The target was a Pseudomonadota protein annotated as an amino acid transporter, possibly a single domain of it.

Target sequence: MTTAQPLVPDQEQWRPWTPEELATHLSTVNRPWCVVGGWALDLWHGRQTRTHSDLEFTVLRADFACFRQALSDLDFYAVKDGKFQFLSANCLPAADIFQVWGYDRAAQAWRVDVMIEPGTPDTWVYKRDLSITCPRADMVLCSTAGIPYLRPAAVLLFKAKHTRAKDRSDFAMALPLMSAQERVWLLRHLTLLHPEHDWLDAVQALSAPPAAQG

The binder was a 67-residue minibinder with this starting sequence: SDDDAGLSPRQRRERREELEAFFRFLSFAAEQLPSFEAADSDEGRRFLRHVAIFIGLFIKYFLRKFG

Co-folded model of the target and the binder:
């Protein structure tokens, strides 16, 4: 006898929170988190450059229950391979789950995509290649409003795997405003992980020195 | 557009998305320009170099994908 599963809400029904609304809901949480994806780039820009169809933020696996309690008005669904599984109040995401969507029944809409990141409070680890690690303090920036977000070069590295039209414009807007150190980090890791990516030519061209004096 | 003959509906949608994203970049670049000119002329020239490079890269990509 199988237990009936709750129906999965329509995957298209997003009314995402803004990062400011998320930060308000998380105001009592004293555990690491940060906004990622396209919103992280706009927090870095200090303004919204485009519409965003979702809101992504990361948490450590050990802390998921804390975030669930802070967002207790949401229903949570584990997401893997296009499949959604309701997480009842006593359930934690299984070890092979790295993505959990939060659904607001009152609004009948998805609000957040909670990404489970590897690493520790002190060490950021790139989930697509665990050999890439950095101090977390170097990877998480803070907006003027106090909202933590992932540094732009790491956001762009994530987007490089499956680049869409909006990812190309995000890259074009960010790259010329990045510091030299940020571009070096991006160039290094694009070269390592995506050695034939079109973005490499752009990063190299924008980092080239002026013509040498004779 | 005048040159969408021979494209599938999916390809026409993808072309439209690429053009919309590119024009969003151009609008963003236009908003940055007065700020760079006011703060530092060397910085403004460097930013304009970046814009020119991205326009060239976009044209090359766009023609390869949809030309």
């Amino acid at each position: 006898m199988t237990t009936a599963q709750p129906l999965v809400p329509d995957q298209e029904q997003w009314r995402p929170w803004t990062p400011e609304e998320l930060a308000t809901h998380l105001s009592t949480v004293n555990r690491p988190w940060c906004v990622v994806g396209g919103w992280a780039l706009d927090l870095w820009h200090g303004r919204q450059t485009r519409t965003h169809s979702d809101l992504e933020f990361t948490v450590l696996r050990a802390d998921f229950a804390c975030f669930r309690q802070a967002l207790s008005d949401l229903d949570f669904y584990a997401v893997k391979d296009g499949k959604f599984q309701f997480l009842s109040a006593n359930c934690l995401p299984a070890a092979d789950i790295f993505q959990v969507w939060g659904y607001d029944r009152a609004a009948q809409a998805w609000r957040v995509d909670v990404m489970i990141e590897p690493g520790t409070p002190d060490t950021w680890v790139y989930k697509r290649d665990l050999s890439i690690t950095c101090p977390r303090a170097d990877m998480v920036l803070c907006s003027t409003a106090g909202i933590p977000y992932l540094r732009p070069a790491a956001v762009l590295l994530f987007k490089a795997k499956h680049t869409r039209a909006k990812d190309r414009s995000d890259f074009a807007m960010a790259l010329p405003l990045m510091s030299a150190q940020e571009r070096v980090w991006l160039l290094r890791h694009l070269t390592l992980l995506h050695p034939e990516h079109d973005w490499l030519d752009a990063v190299q061209a924008l980092s080239a020195p002026p013509a040498a004096q004779g | 557009s005048d040159d969408d003959a021979g494209l599938s509906p999916r390809q026409r949608r993808e072309r439209r998305e690429e053009l919309e994203a590119f024009f969003r970049f151009l609008s963003f670049a236009a908003e940055q320009l007065p700020s760079f000119e006011a703060a530092d002329s060397d910085e403004g020239r460097r930013f304009l170099r970046h814009v020119a490079i991205f326009i060239g890269l976009f044209i090359k990509y766009f023609l390869r994908k949809f030309g």

The site was largely helical. Target residues F171, A172, M173, L175, P176 and L177 formed a nonpolar patch together with A202, A205 and L206. The more polar parts included target R168 and S169 and the loop residues R47, T49, R50 and D198. Below, three-digit positions always belong to the target, and lower ones belong to the binder unless marked otherwise. All structures and binding outcomes were computed, so they are plausible estimates and not measurements.

The F47S, R49L variant was predicted to lose much of the starting design's affinity. On binder helix 2, F47 had rested against target P176, while R49 had only grazed A205. With both changed, the binder could not be placed with confidence. Losing the ring against proline was the likelier cause, but the changes were not separated.

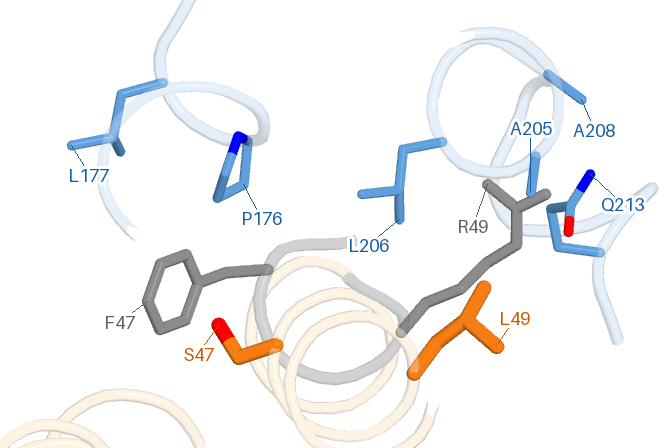
F47S and R49L near target P176, L177 and A205, with old side chains in gray, new ones in orange and target residues in blue. These views use one predicted model apiece and draw its polar contacts as dashes; only those that persist from model to model count as bonds in the text.

The model suggested that R24N with F54M left affinity higher than in the starting design. On helix 1, R24 had lain against target R50 and M173, whereas the shorter N24 hydrogen-bonded to the backbone of target T49. On helix 2, M54 kept the phenylalanine's contacts with F171 and A172 but not A202. The backbone of A21 gained a hydrogen bond to S169, while E18 and Y61 lost their polar links to R168. Removing a positive charge beside target R50 may have helped, as may methionine's flexibility. Both changes were carried forward as the running best.

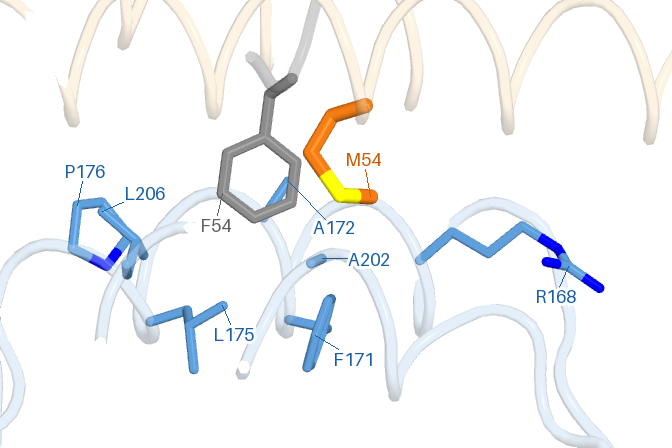
F54M among target F171, A172 and A202.

The predicted consequence of F28M was greatly weakened binding. The F28 ring on helix 1 had covered target M173, P176 and L177. Methionine kept M173 but otherwise met target R47 and T49, and the binder shifted. A flexible chain apparently could not replace a broad ring on this patch.

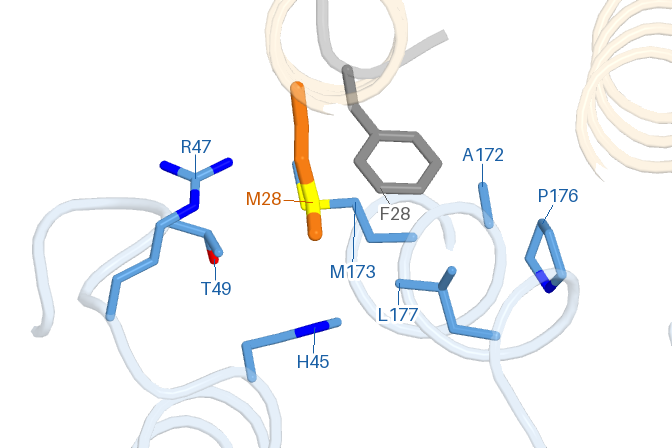
F28M with target R47, T49, M173, P176 and L177.

Per the model, binding after H50L moved downward from the running best. H50 on helix 2 had hydrogen-bonded to the backbone of target A172 while nestling among A172, L175, P176 and L206. Leucine retained only P176 and L206. Its side chain cannot form hydrogen bonds, which probably explained part of the loss.

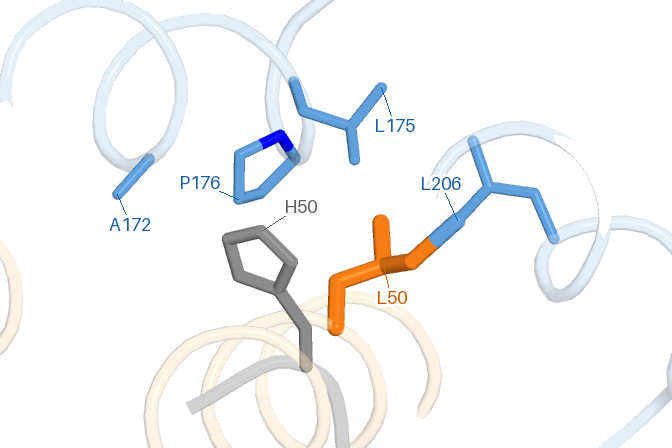
H50L beside target A172, L175, P176 and L206.

The F28L variant showed much poorer predicted binding. Leucine touched target T49 and M173 but, like methionine, gave up P176 and L177. Hydrophobicity alone seemed insufficient without phenylalanine's reach and flat face.

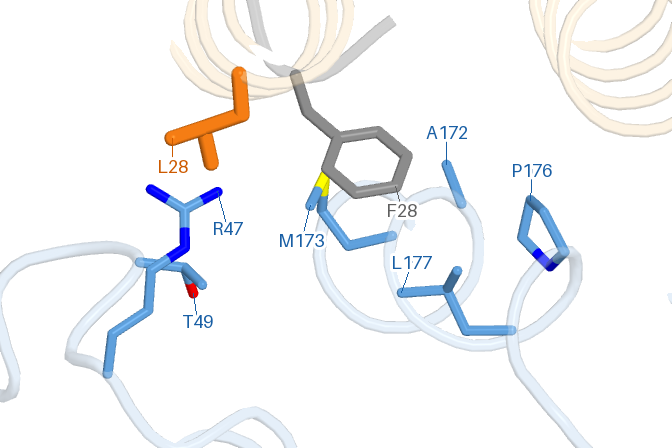
F28L near target T49, M173, P176 and L177.

The main point about F28N with H50Y was that it weakened the modelled interaction. N28 retained only target M173, and E31 lost its salt bridge to target R47. Y50 preserved the hydrogen bond to the A172 backbone and reached A202. The drop was smaller than for F28M or F28L, so tyrosine may have compensated, although it was never tested alone.

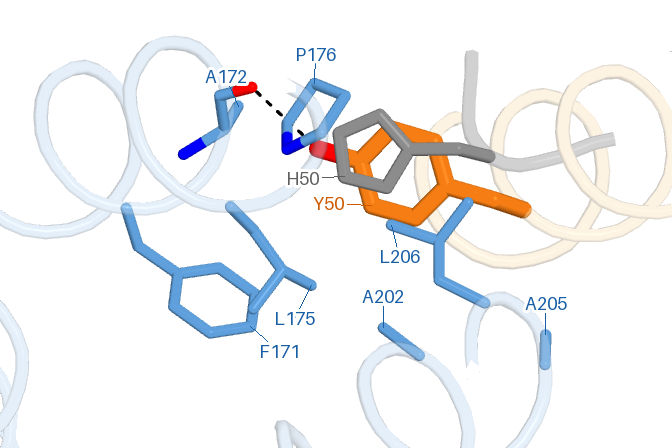
H50Y among target A172, L175, P176, A202 and L206.

The F58L variant was expected to lose a great deal of affinity. F58 on helix 2 had leaned on target R168 and S169, and with leucine there the model found no reliable placement for the binder. An aromatic face can lie along an arginine side chain, an arrangement leucine may have matched poorly.

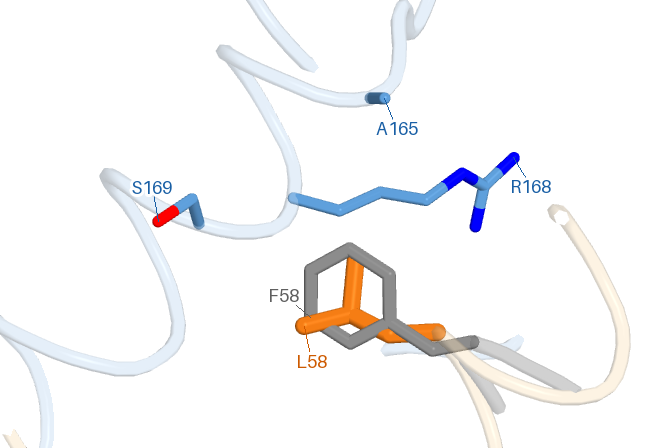
F58L laid onto the earlier design's pose, near target A165, R168 and S169.

The model suggested that R46H with F47L left affinity far lower than before. On helix 2, R46 had contacted target L206, whereas histidine only brushed L206 and P210. L47 lost the contact with P176 and found no stable replacement. This again pointed to the F47 ring, though a second change again clouded the attribution.

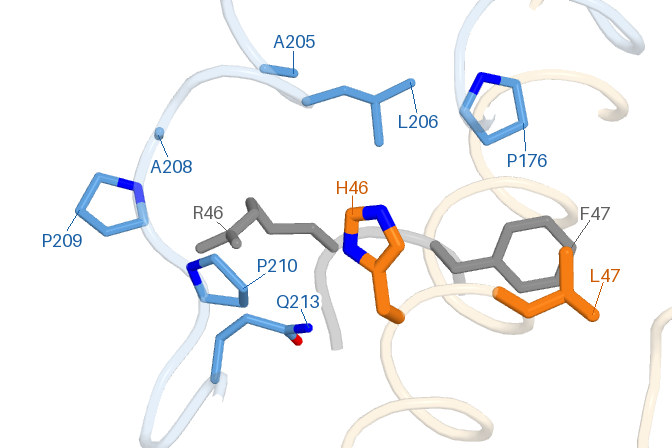
R46H and F47L with target P176, L206 and P210.

The computed consequence of F25A with F58L was sharply weakened binding. F25 on helix 1 had sat against target A172. In a shifted pose, A25 met M173, L58 traded R168 for A172, and F28 left P176. F58L had already been damaging alone, so the alanine's share was unclear.

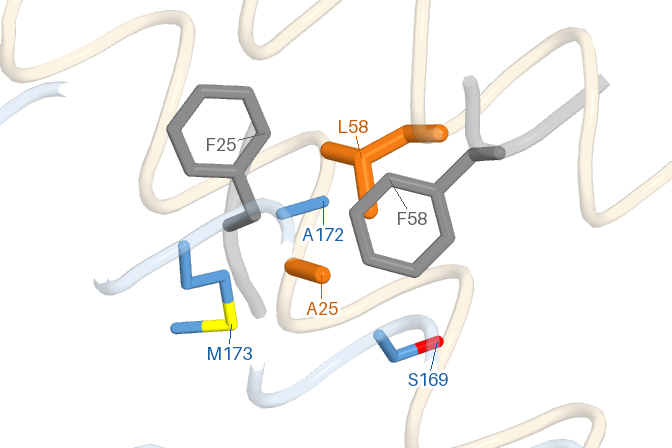
F25A and F58L near target S169, A172 and M173, with the old binder laid onto the new pose.

Per the model, binding after R46Y with Y61T moved neither up nor down appreciably. Y46 kept the contact with target L206 and added a hydrogen bond to R183. The smaller T61 stayed against R168 but lost A165. Either both positions were tolerant or the effects cancelled, and neither change was kept.

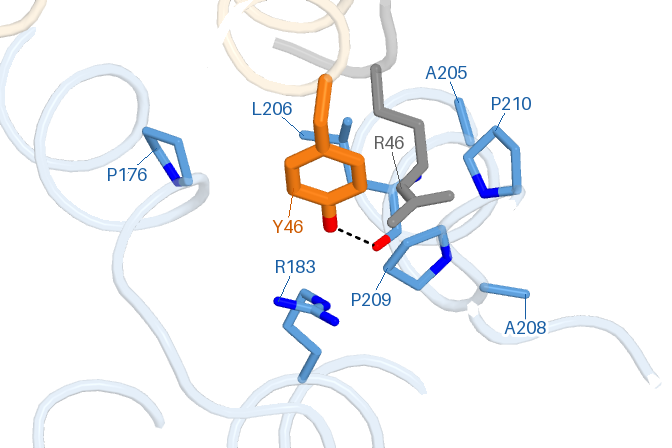
R46Y beside target R183 and L206.

The N24T variant showed essentially unchanged predicted binding. Threonine exchanged the hydrogen bond to the backbone of target T49 for packing against M173. That bond therefore seemed replaceable, but N24 stayed in the running best.

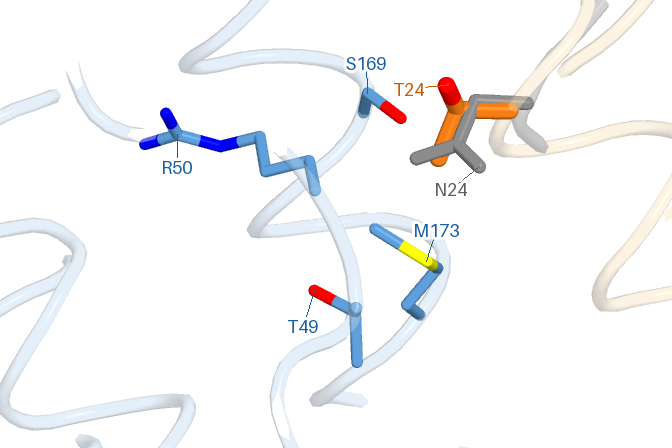
N24T near target T49, R50 and M173.

The thing to know about F25I with F47Y was that it greatly weakened the predicted interaction. I25 still touched target A172 and added S169, but Y47 did not hold the contact with P176. Elsewhere, F28 lost L177 and A21 lost its hydrogen bond to S169. New polar links, from E17 to K166 and from E20 to target T51, apparently could not offset the disturbed packing.

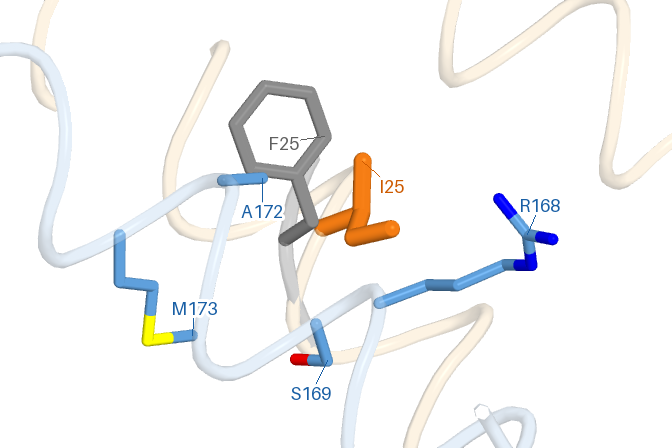
F25I with target S169, A172 and M173.

The F25L variant was predicted to lose much of the running best's affinity. Leucine touched target A172 just as phenylalanine had, so the local contacts did not explain the result. F28 did lose P176, hinting that the F25 ring helped seat its neighbour along the helix.

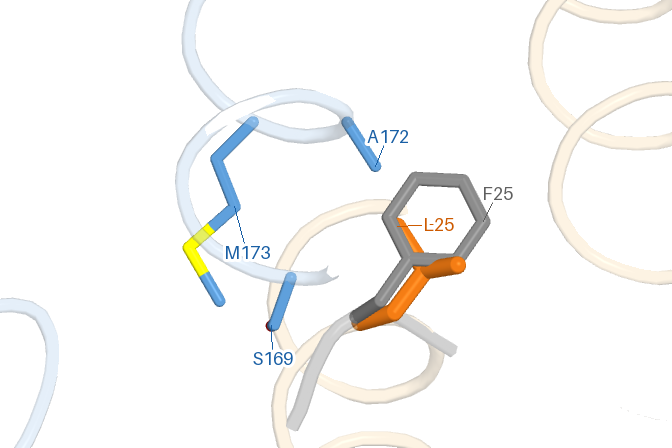
F25L beside target S169, A172 and M173.

The model suggested that F25Y with F58S left affinity far below the running best. Y25 kept target A172 and added M173, but the small S58 lost R168 and S169. The binder moved, taking F28 off P176 and breaking the H50 hydrogen bond. Removing the F58 ring could have been enough, leaving the tyrosine's effect unresolved.

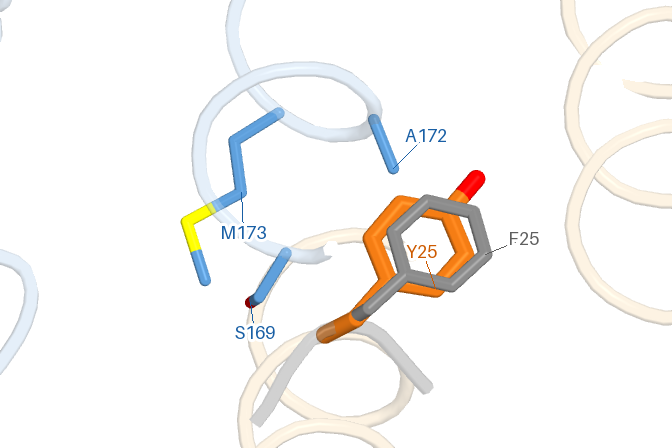
F25Y near target S169, A172 and M173.

The predicted consequence of F36Y was roughly preserved binding. F36 on helix 1 had touched target L177, whereas tyrosine made no lasting contact. That contact appeared to contribute little, and the change was not kept.

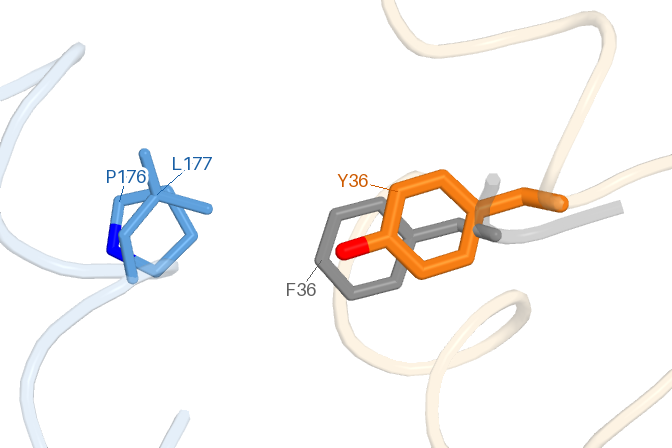
F36Y with target P176 and L177.

Per the model, binding after F58I moved steeply downward. Isoleucine did not maintain the contacts with target R168 and S169, and F28 and R49 came away from P176 and A205, respectively. Together with F58L, this suggested that a branched aliphatic side chain could not stand in for the ring.

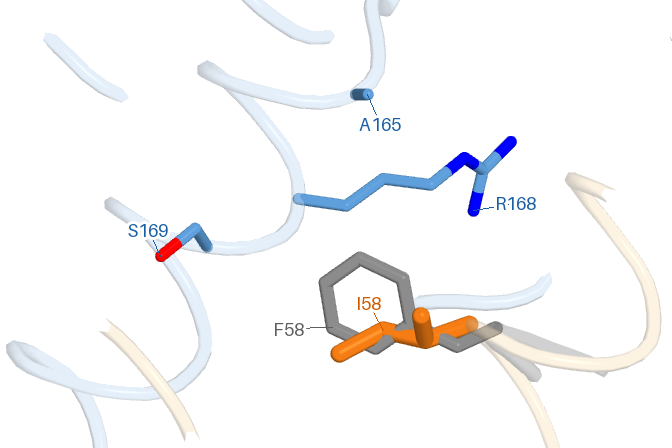
F58I near target A165, R168 and S169.

The K60Y variant showed better predicted binding. K60 on helix 2 had only skimmed target D198, and tyrosine had no persistent target contact, so the benefit was probably indirect. Neighbouring Y61 left A165 to rest against D198 and hydrogen-bond to it. E18 regained its salt bridge with R168, and R64 no longer sat close to that like charge. The change was carried forward.

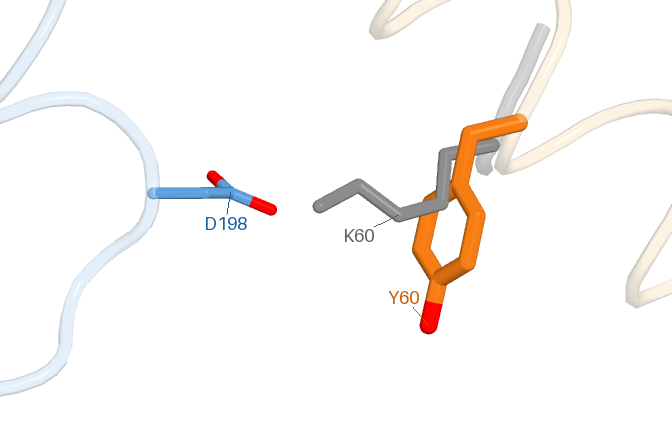
K60Y beside target D198.

The best design overall carried R24N, F54M and K60Y. Its predicted binding was far better than that of the start, and its interface was modelled with confidence.

Final sequence: SDDDAGLSPRQRRERREELEAFFNFLSFAAEQLPSFEAADSDEGRRFLRHVAIMIGLFIYYFLRKFG

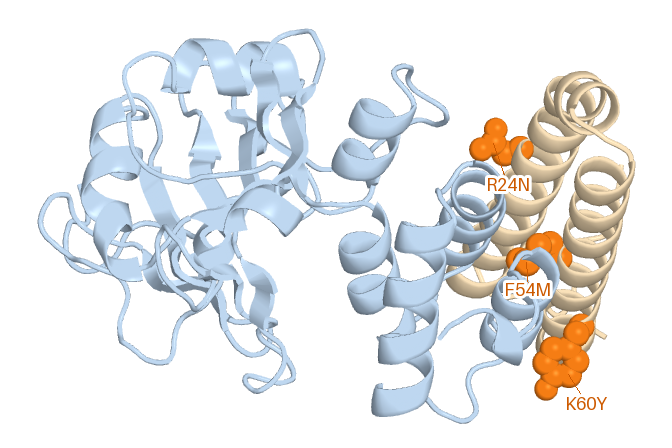
The final complex, with the target in pale blue, the binder in pale orange and the R24N, F54M and K60Y side chains as orange spheres.

Overall, the predictions favored a binder presenting phenylalanines from both helices: F25 on target A172, F28 across M173, P176 and L177, F47 on P176, and F58 against R168 and S169. Single changes supported F25, F28 and F58, while the case for F47 rested on paired changes. Position 50 appeared to need a ring able to hydrogen-bond to the A172 backbone, as histidine did.

Around that core, the predictions favored a short polar residue, asparagine or threonine, at 24 in combination with methionine at 54. They also favored tyrosine over lysine at 60, with Y61 engaging target D198. Position 36 tolerated tyrosine. The E18 salt bridge to R168 appeared in poorer variants too, so it was no guide on its own. The changes to avoid were leucine at 50 and smaller or aliphatic replacements for the core phenylalanines, even hydrophobic ones that still touched the target.